# Side-chain changes in an antibody Fv against a bacterial glutaredoxin

The target was a glutaredoxin from Gammaproteobacteria, a member of a family of small thiol-disulfide redox proteins.

Target sequence: MSHVVLFGTRFCPFCTAARRLLTAKGIDYQDISIDNNAELRGKLIAKSGRNTVPQIWFGTQHIGGFDELRDLERQGTFDAVLQAGVESGETVSI

The site was mostly helical. One part was nonpolar and included target Pro13, Phe14, Ala17 and Phe66. The other was rich in charge and included target Lys25, Asp67, Arg70, Asp71, Glu73, Arg74 and Asp79.

Starting Fv: VH: QVQLVQSGAEVKKPGASVKVSCKASGYSFDLAYIHWVRQAPGQGLEWMGRISPFSGDIKYAPRLQDRVTMTRDTSTSTVYMELSSLRSEDTAVYYCARERFLEPYPLDVWGQGTTVTVSS VL: DVVMTQSPLSLPVTLGQPASISCKSSQSLLRRGGETDLNWFQQRPGQSPRRLIYKLSNRASGVPDRFSGSGSGTDFTLKISRVEAEDVGVYYCMQDKRYPITFGQGTRLEIK

This is the structural model for those sequences.
Amino acid sequence: MSHVVLFGTRFCPFCTAARRLLTAKGIDYQDISIDNNAELRGKLIAKSGRNTVPQIWFGTQHIGGFDELRDLERQGTFDAVLQAGVESGETVSI
Amino acid sequence: QVQLVQSGAEVKKPGASVKVSCKASGYSFDLAYIHWVRQAPGQGLEWMGRISPFSGDIKYAPRLQDRVTMTRDTSTSTVYMELSSLRSEDTAVYYCARERFLEPYPLDVWGQGTTVTVSS
Amino acid sequence: DVVMTQSPLSLPVTLGQPASISCKSSQSLLRRGGETDLNWFQQRPGQSPRRLIYKLSNRASGVPDRFSGSGSGTDFTLKISRVEAEDVGVYYCMQDKRYPITFGQGTRLEIK
């Protein structure tokens, strides 16, 4: 089971951009839809502190949305943050 | 047509500030970054930073981060770059340029440039 | 920072002849998935920069096919197969793999 999790919707351009970035880096991730799921959306907002999608975790470390994901890549810290986030073997639970 | 239209030329004294605008049209403003790049006379291009118009998130070039501020106004599809404590070496043409999140990615559309002259 | 170094800085060329511009990066621009974050821009006299090539070798829309880009992870080349009068200007390579985004110093192409 992948320890990288993306919560999103199917028609969100930022979600599409985040998925493409993860795929291009060869990251195996869980793509969890909140489409037509008000309960899950509510839990996501509570857990992330954000009301936008996508929301991405590396393990239990909240990364944020597309902007934060892209910045990890351009700061040269992506692999280190990924390793640190998934090191425990835990996956976010909302 | 996709366009970035910048504010007009400025003449400033050392120690002042300048604020340059960049108005976007012809695309969904929140679906691309806006970058600022400057070019001193006879010199190359220097990246100053970028702003996400949707979230307002910003990354500044480290060399300028103490003096540059970027903001956006989503209601007018406009981003702003303000440079403070101006010095003569800040004399340059200032460009805004778009980076789409999906193909074709970096800096595909540029503004016409804004000349800022800093002189005593 | 990723340093981008162009050569030559000045390039006089006879009309109709080929031209070649070198760009070297201080770090590899190759991503794990095979894409290379190297781009080329043209700036004609008095104009804004215009994108020519993105992701190493992809021509931007409206760019003539006499322009081509190639290279490795750190060594890159822009080629113009037959220089035309409209090609006069300054050419910049740019990397967008890492912040800060950085450009080469520019290569001034002139017709001799």

Residues are numbered sequentially along each chain. All structures and binding changes were computed from predicted interfaces, and none was measured. Each design was made from and compared with the template, meaning the best design up to that point.

## 1. Light-chain Arg98Phe

Predicted affinity decreased with Arg98Phe in light-chain CDR-L3. The arginine had hydrogen-bonded to the backbone of target Glu73 and rested against target Gly76. The variant could not be placed reliably, but a phenyl ring cannot donate that bond and may have been too bulky here.

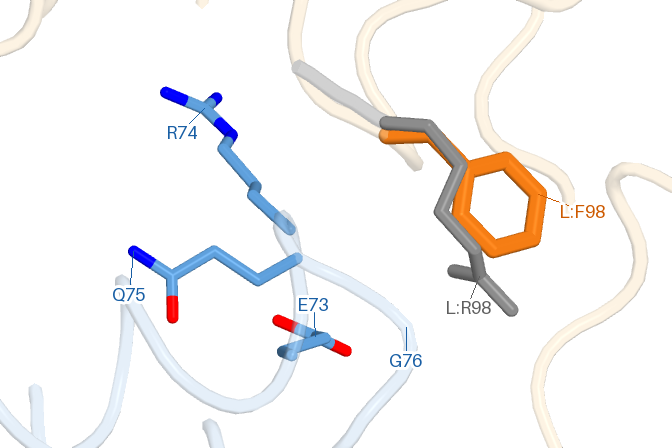
Light-chain Arg98Phe, with the old side chain in gray, the new one in orange, and target Glu73, Arg74, Gln75 and Gly76 in blue. Here and below, any dashes link polar atoms that lie close in one sampled model; only those that persist from model to model count as bonds in the text.

## 2. Heavy-chain Lys59Asn

Lys59Asn, in heavy-chain CDR-H2, decreased predicted affinity. The lysine had lain against target Asp71 and formed a salt bridge with it. The new contacts were uncertain, though a shorter, neutral asparagine would give up both reach and charge pairing.

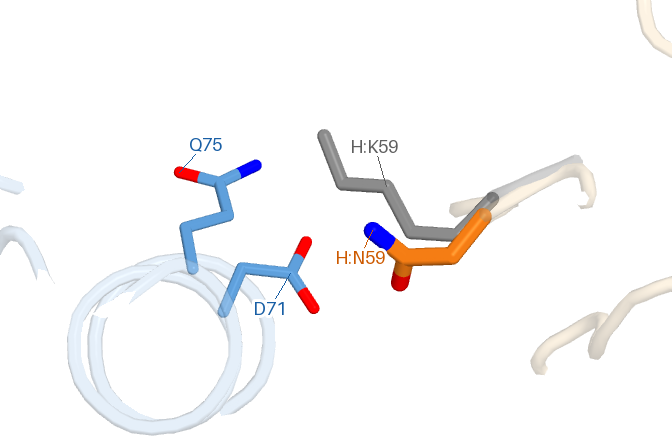
Heavy-chain Lys59Asn, overlaid on the template's pose, near target Asp71 and Gln75.

## 3. Light-chain Arg98Leu

Predicted affinity increased with light-chain Arg98Leu, and this design became the template. Leucine gave up the hydrogen bond to the target Glu73 backbone and only grazed target residues 73 to 76. Elsewhere, light-chain Arg32 settled against target Lys25, while light-chain Arg31 came near the like-charged target Arg74.

These contacts did not clearly explain the gain. A medium-sized, uncharged side chain may have fitted this spot more easily than a long arginine or a rigid phenylalanine.

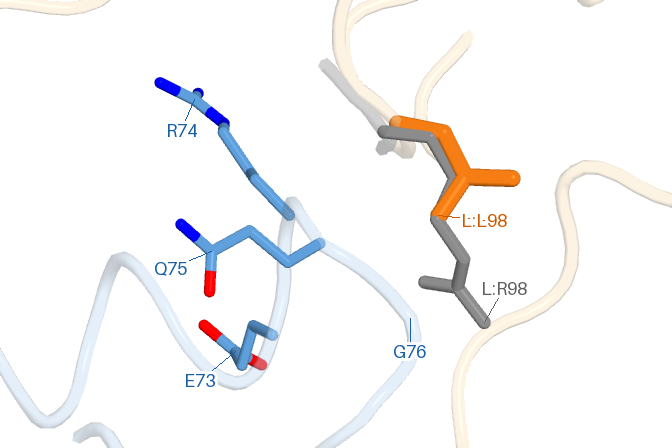
Light-chain Arg98Leu beside target Glu73, Arg74, Gln75 and Gly76.

## 4. Heavy-chain Leu31Ile

Leu31Ile, in heavy-chain CDR-H1, left predicted affinity about the same. Leucine had touched both target Pro13 and Phe14, whereas isoleucine, which branches closer to the backbone, kept only Pro13. The Phe14 contact from this position apparently counted for little. The template retained leucine.

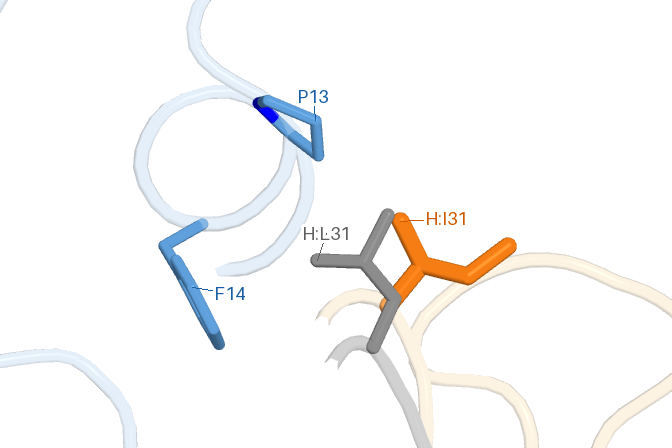
Heavy-chain Leu31Ile with target Pro13 and Phe14.

## 5. Light-chain Arg32Thr

With Arg32Thr in light-chain CDR-L1, predicted affinity was essentially unchanged, and the change was not kept. Threonine preserved the contact with target Lys25 but lost arginine's salt bridge to target Asp79. Neighboring light-chain Arg31 stopped packing against target Glu73 and also moved clear of the positive charge of target Lys25. The losses and the relief may have balanced, or the salt bridge may have been worth little.

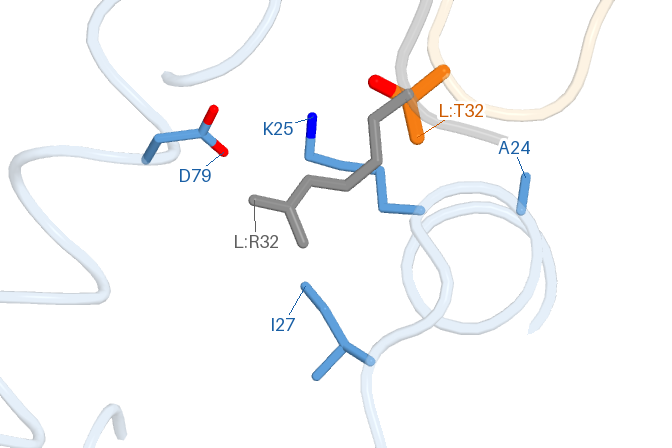
Light-chain Arg32Thr among target Ala24, Lys25, Ile27 and Asp79.

## 6. Light-chain Arg32Glu

Reversing the charge with light-chain Arg32Glu made no appreciable difference to predicted affinity. Arginine had paired with target Asp79. Glutamate paired with target Lys25 instead, while lying near the negative Asp79. Light-chain Gly33 gained a backbone-to-backbone hydrogen bond with target Ala24, and light-chain Arg31 lost its packing on target Glu73 and its proximity to target Lys25 and Arg74.

The target offered a partner for either charge, which may be part of why this position was tolerant. Arginine stayed in the template.

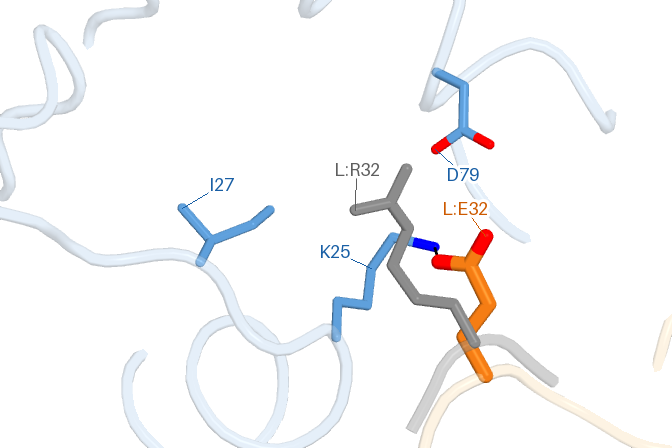
Light-chain Arg32Glu with target Lys25, Ile27 and Asp79.

## 7. Light-chain Asp96Phe

A decrease in predicted affinity followed Asp96Phe in light-chain CDR-L3. Aspartate had held target Arg74 through a backbone hydrogen bond and a salt bridge. Phenylalanine kept the backbone bond and lay against the arginine, but this packing seemingly did not repay the lost charge pair.

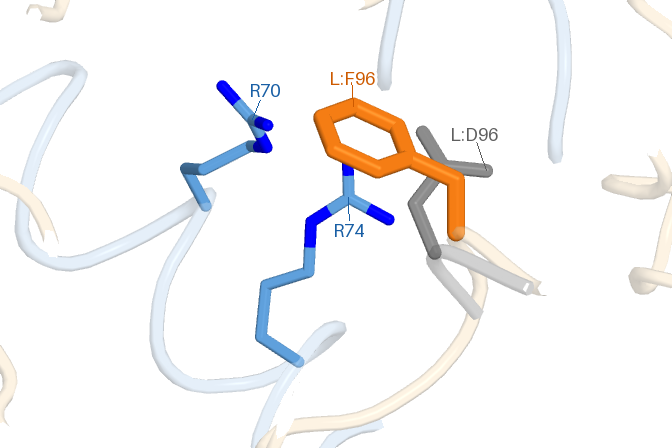
Light-chain Asp96Phe near target Arg70 and Arg74.

## 8. Heavy-chain Glu99Gln

Glu99Gln, in heavy-chain CDR-H3, decreased predicted affinity sharply. Glutamate had formed salt bridges with both target Arg70 and Arg74, and no dependable binding geometry emerged for the variant. Because glutamine is nearly the same size and shape, the negative charge was probably what mattered.

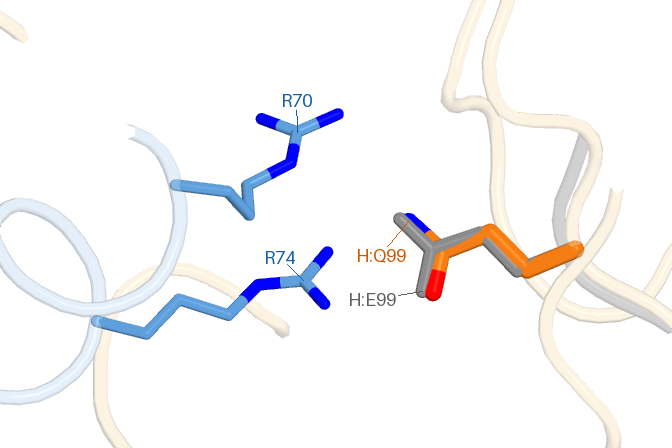
Heavy-chain Glu99Gln, superimposed on the template's pose, with target Arg70 and Arg74.

## 9. Light-chain Tyr99Arg

Predicted affinity decreased greatly with Tyr99Arg in light-chain CDR-L3. Tyrosine had lain against target Arg74, and their backbones had shared a hydrogen bond. The variant's placement was uncertain. The change likely removed an aromatic surface for target Arg74 to rest on and put a repelling charge beside it.

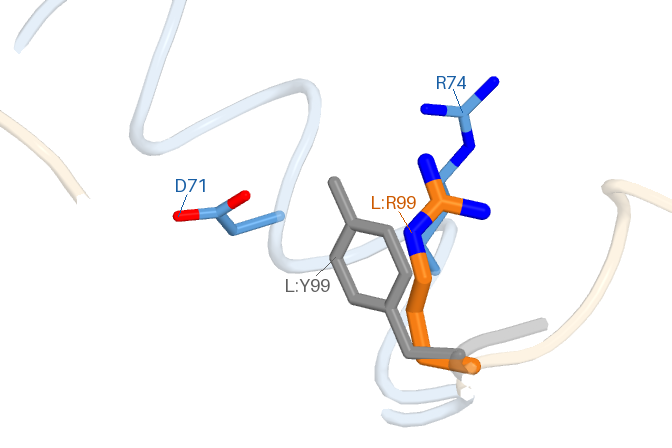
Light-chain Tyr99Arg, overlaid on the template's pose, beside target Asp71 and Arg74.

## 10. Heavy-chain Leu31Met

Predicted affinity held roughly steady with heavy-chain Leu31Met, so leucine remained. Methionine reached both target Pro13 and Phe14, as leucine had. Together with the isoleucine design, this suggested that the position accepted nonpolar side chains of similar size with little regard to shape.

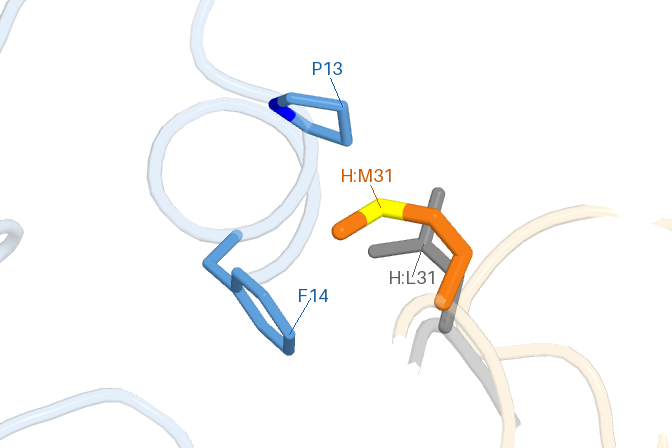
Heavy-chain Leu31Met next to target Pro13 and Phe14.

## 11. Heavy-chain Arg50Tyr

Arg50Tyr, in heavy-chain CDR-H2, brought a large decrease in predicted affinity. Arginine had formed a salt bridge with target Asp71, which a neutral tyrosine cannot replace. The variant gave no trustworthy structure, but this result and heavy-chain Lys59Asn both pointed to a preference for positive charge around that aspartate.

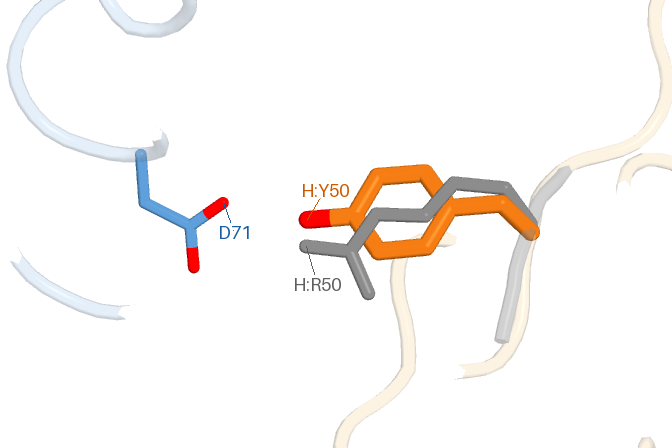
Heavy-chain Arg50Tyr, placed on the template's pose, with target Asp71.

## 12. Heavy-chain Phe101Gly

With Phe101Gly in heavy-chain CDR-H3, predicted affinity decreased steeply. The ring had nestled against target Phe14 and Phe66. The variant's contacts could not be assigned with confidence, but glycine presumably left this nonpolar patch uncovered and may also have loosened the loop.

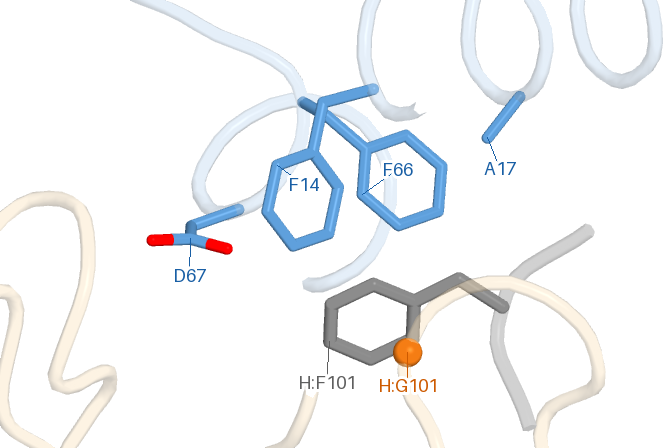
Heavy-chain Phe101Gly among target Phe14, Ala17, Phe66 and Asp67.

## 13. Heavy-chain Tyr33Phe

Tyr33Phe, in heavy-chain CDR-H1, strongly decreased predicted affinity. Tyrosine had hydrogen-bonded to target Asp67, and the variant could not be positioned reliably. The two side chains differ only by a hydroxyl, so that polar group appeared important beside this charged stretch of the target.

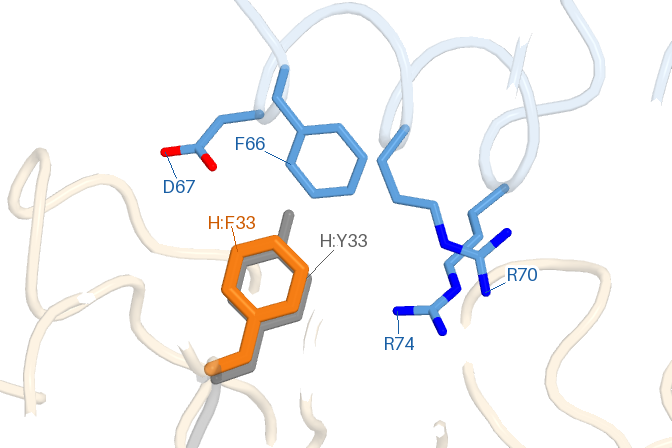
Heavy-chain Tyr33Phe with target Phe66, Asp67, Arg70 and Arg74.

## 14. Light-chain Leu98Asp

A large decrease in predicted affinity came with light-chain Leu98Asp. Leucine had only brushed target residues 73 to 76, so lost packing was an unlikely full explanation, and the aspartate's position was unresolved. A short acidic side chain may have been repelled by target Glu73 and nearby backbone carbonyls, or been costly to withdraw from water.

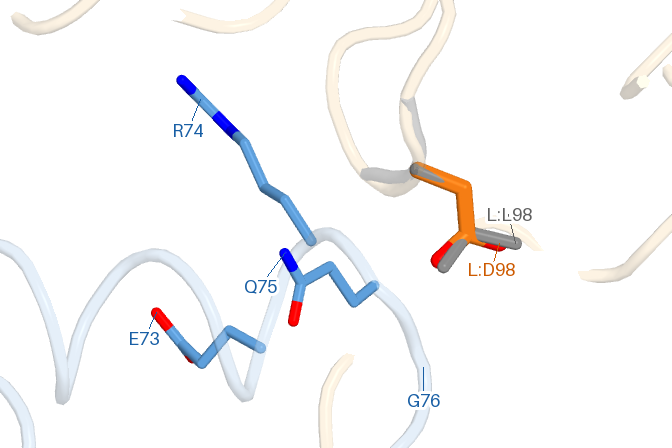
Light-chain Leu98Asp, superimposed on the template's pose, near target Glu73, Arg74, Gln75 and Gly76.

## 15. Heavy-chain Phe54Glu

Phe54Glu, in heavy-chain CDR-H2, increased predicted affinity and joined light-chain Arg98Leu in the template. Both the old and new side chains lay against target Phe14, so the contacts did not account for the gain. Glutamate can rest its methylene groups on a ring while its carboxylate faces water, which may be how it kept the contact.

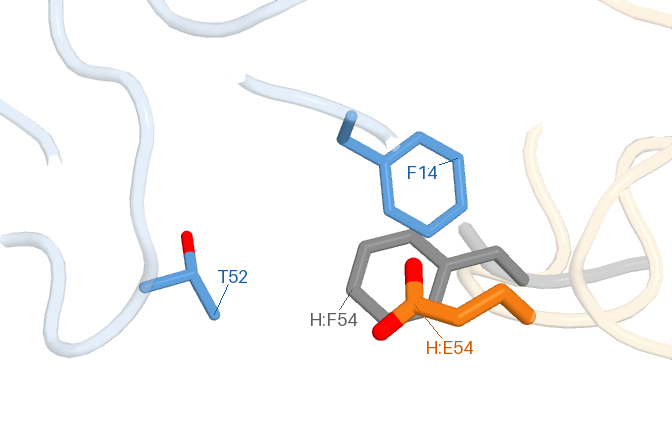
Heavy-chain Phe54Glu with target Phe14 and Thr52.

## 16. Light-chain Leu98Arg

Restoring the starting residue with light-chain Leu98Arg decreased predicted affinity, and leucine was retained. In this template, leucine had packed against target Arg74. Arginine recovered its hydrogen bond to the target Glu73 backbone and its contact with target Gly76, while heavy-chain Tyr33 gained packing against target Asp67.

The result agreed with design 3: leucine was favored even though arginine made a hydrogen bond. That bond may not have covered the cost of immobilizing and partly desolvating a long, charged side chain.

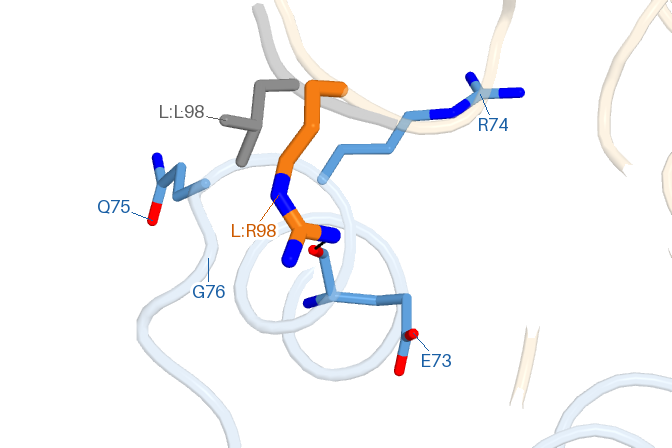
Light-chain Leu98Arg alongside target Glu73, Arg74, Gln75 and Gly76.

## 17. Heavy-chain Phe101Ile

Predicted affinity increased with heavy-chain Phe101Ile, and the change was carried forward. Phenylalanine had contacted target Phe14 and Phe66. Isoleucine kept both and added target Pro13 and Ala17. Heavy-chain Tyr33 also came against target Phe66, and heavy-chain Pro53 against target Phe14.

Read alongside the glycine design, this suggested that the patch needed nonpolar bulk, and that a compact, branched side chain let the surrounding loops sit closer than a ring did.

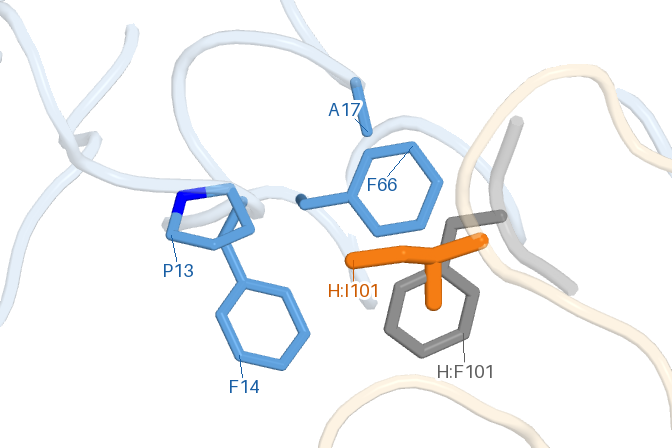
Heavy-chain Phe101Ile among target Pro13, Phe14, Ala17 and Phe66.

## The resulting Fv

Design 17 was the best overall, combining heavy-chain Phe54Glu/Phe101Ile with light-chain Arg98Leu. Its predicted affinity was far higher than that of the starting Fv, and its interface was modelled with confidence.

Final Fv: VH: QVQLVQSGAEVKKPGASVKVSCKASGYSFDLAYIHWVRQAPGQGLEWMGRISPESGDIKYAPRLQDRVTMTRDTSTSTVYMELSSLRSEDTAVYYCARERILEPYPLDVWGQGTTVTVSS VL: DVVMTQSPLSLPVTLGQPASISCKSSQSLLRRGGETDLNWFQQRPGQSPRRLIYKLSNRASGVPDRFSGSGSGTDFTLKISRVEAEDVGVYYCMQDKLYPITFGQGTRLEIK

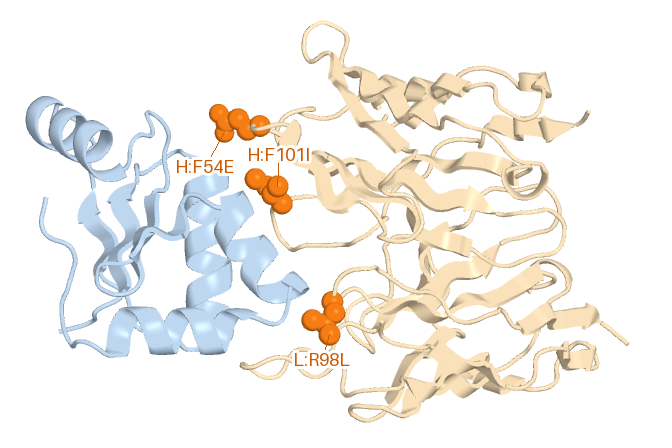
The whole final complex, with the target in pale blue, the Fv in pale orange, and heavy-chain Phe54Glu/Phe101Ile and light-chain Arg98Leu as orange spheres.

## What this target wants from a binder

The predictions favored complementary charges along the target's charged helix. Positive heavy-chain Arg50 and Lys59 met target Asp71, negative heavy-chain Glu99 met target Arg70 and Arg74, and light-chain Asp96 also paired with target Arg74. Each neutral replacement tried at these positions decreased predicted affinity. Tyrosine was preferred at light-chain 99, against target Arg74, and at heavy-chain 33. The latter packed against target Phe66 in the final model without its earlier bond to target Asp67, so the exact role of its hydroxyl remained uncertain.

On the nonpolar patch of target Pro13, Phe14, Ala17 and Phe66, the predictions favored a branched aliphatic residue at heavy-chain 101, with isoleucine ahead of phenylalanine and glycine far behind. Nearby, heavy-chain 54 did better with glutamate than with phenylalanine, for no evident reason. At light-chain 98, leucine was preferred to the aromatic, basic and acidic alternatives. Heavy-chain 31 accepted each nonpolar residue tried, and light-chain 32 tolerated either charge or none.

By these predictions, the main things to avoid were neutralizing the partners of target Arg70, Asp71 and Arg74, emptying heavy-chain 101, removing the hydroxyl of heavy-chain Tyr33, and placing arginine at light-chain 99 or aspartate at light-chain 98.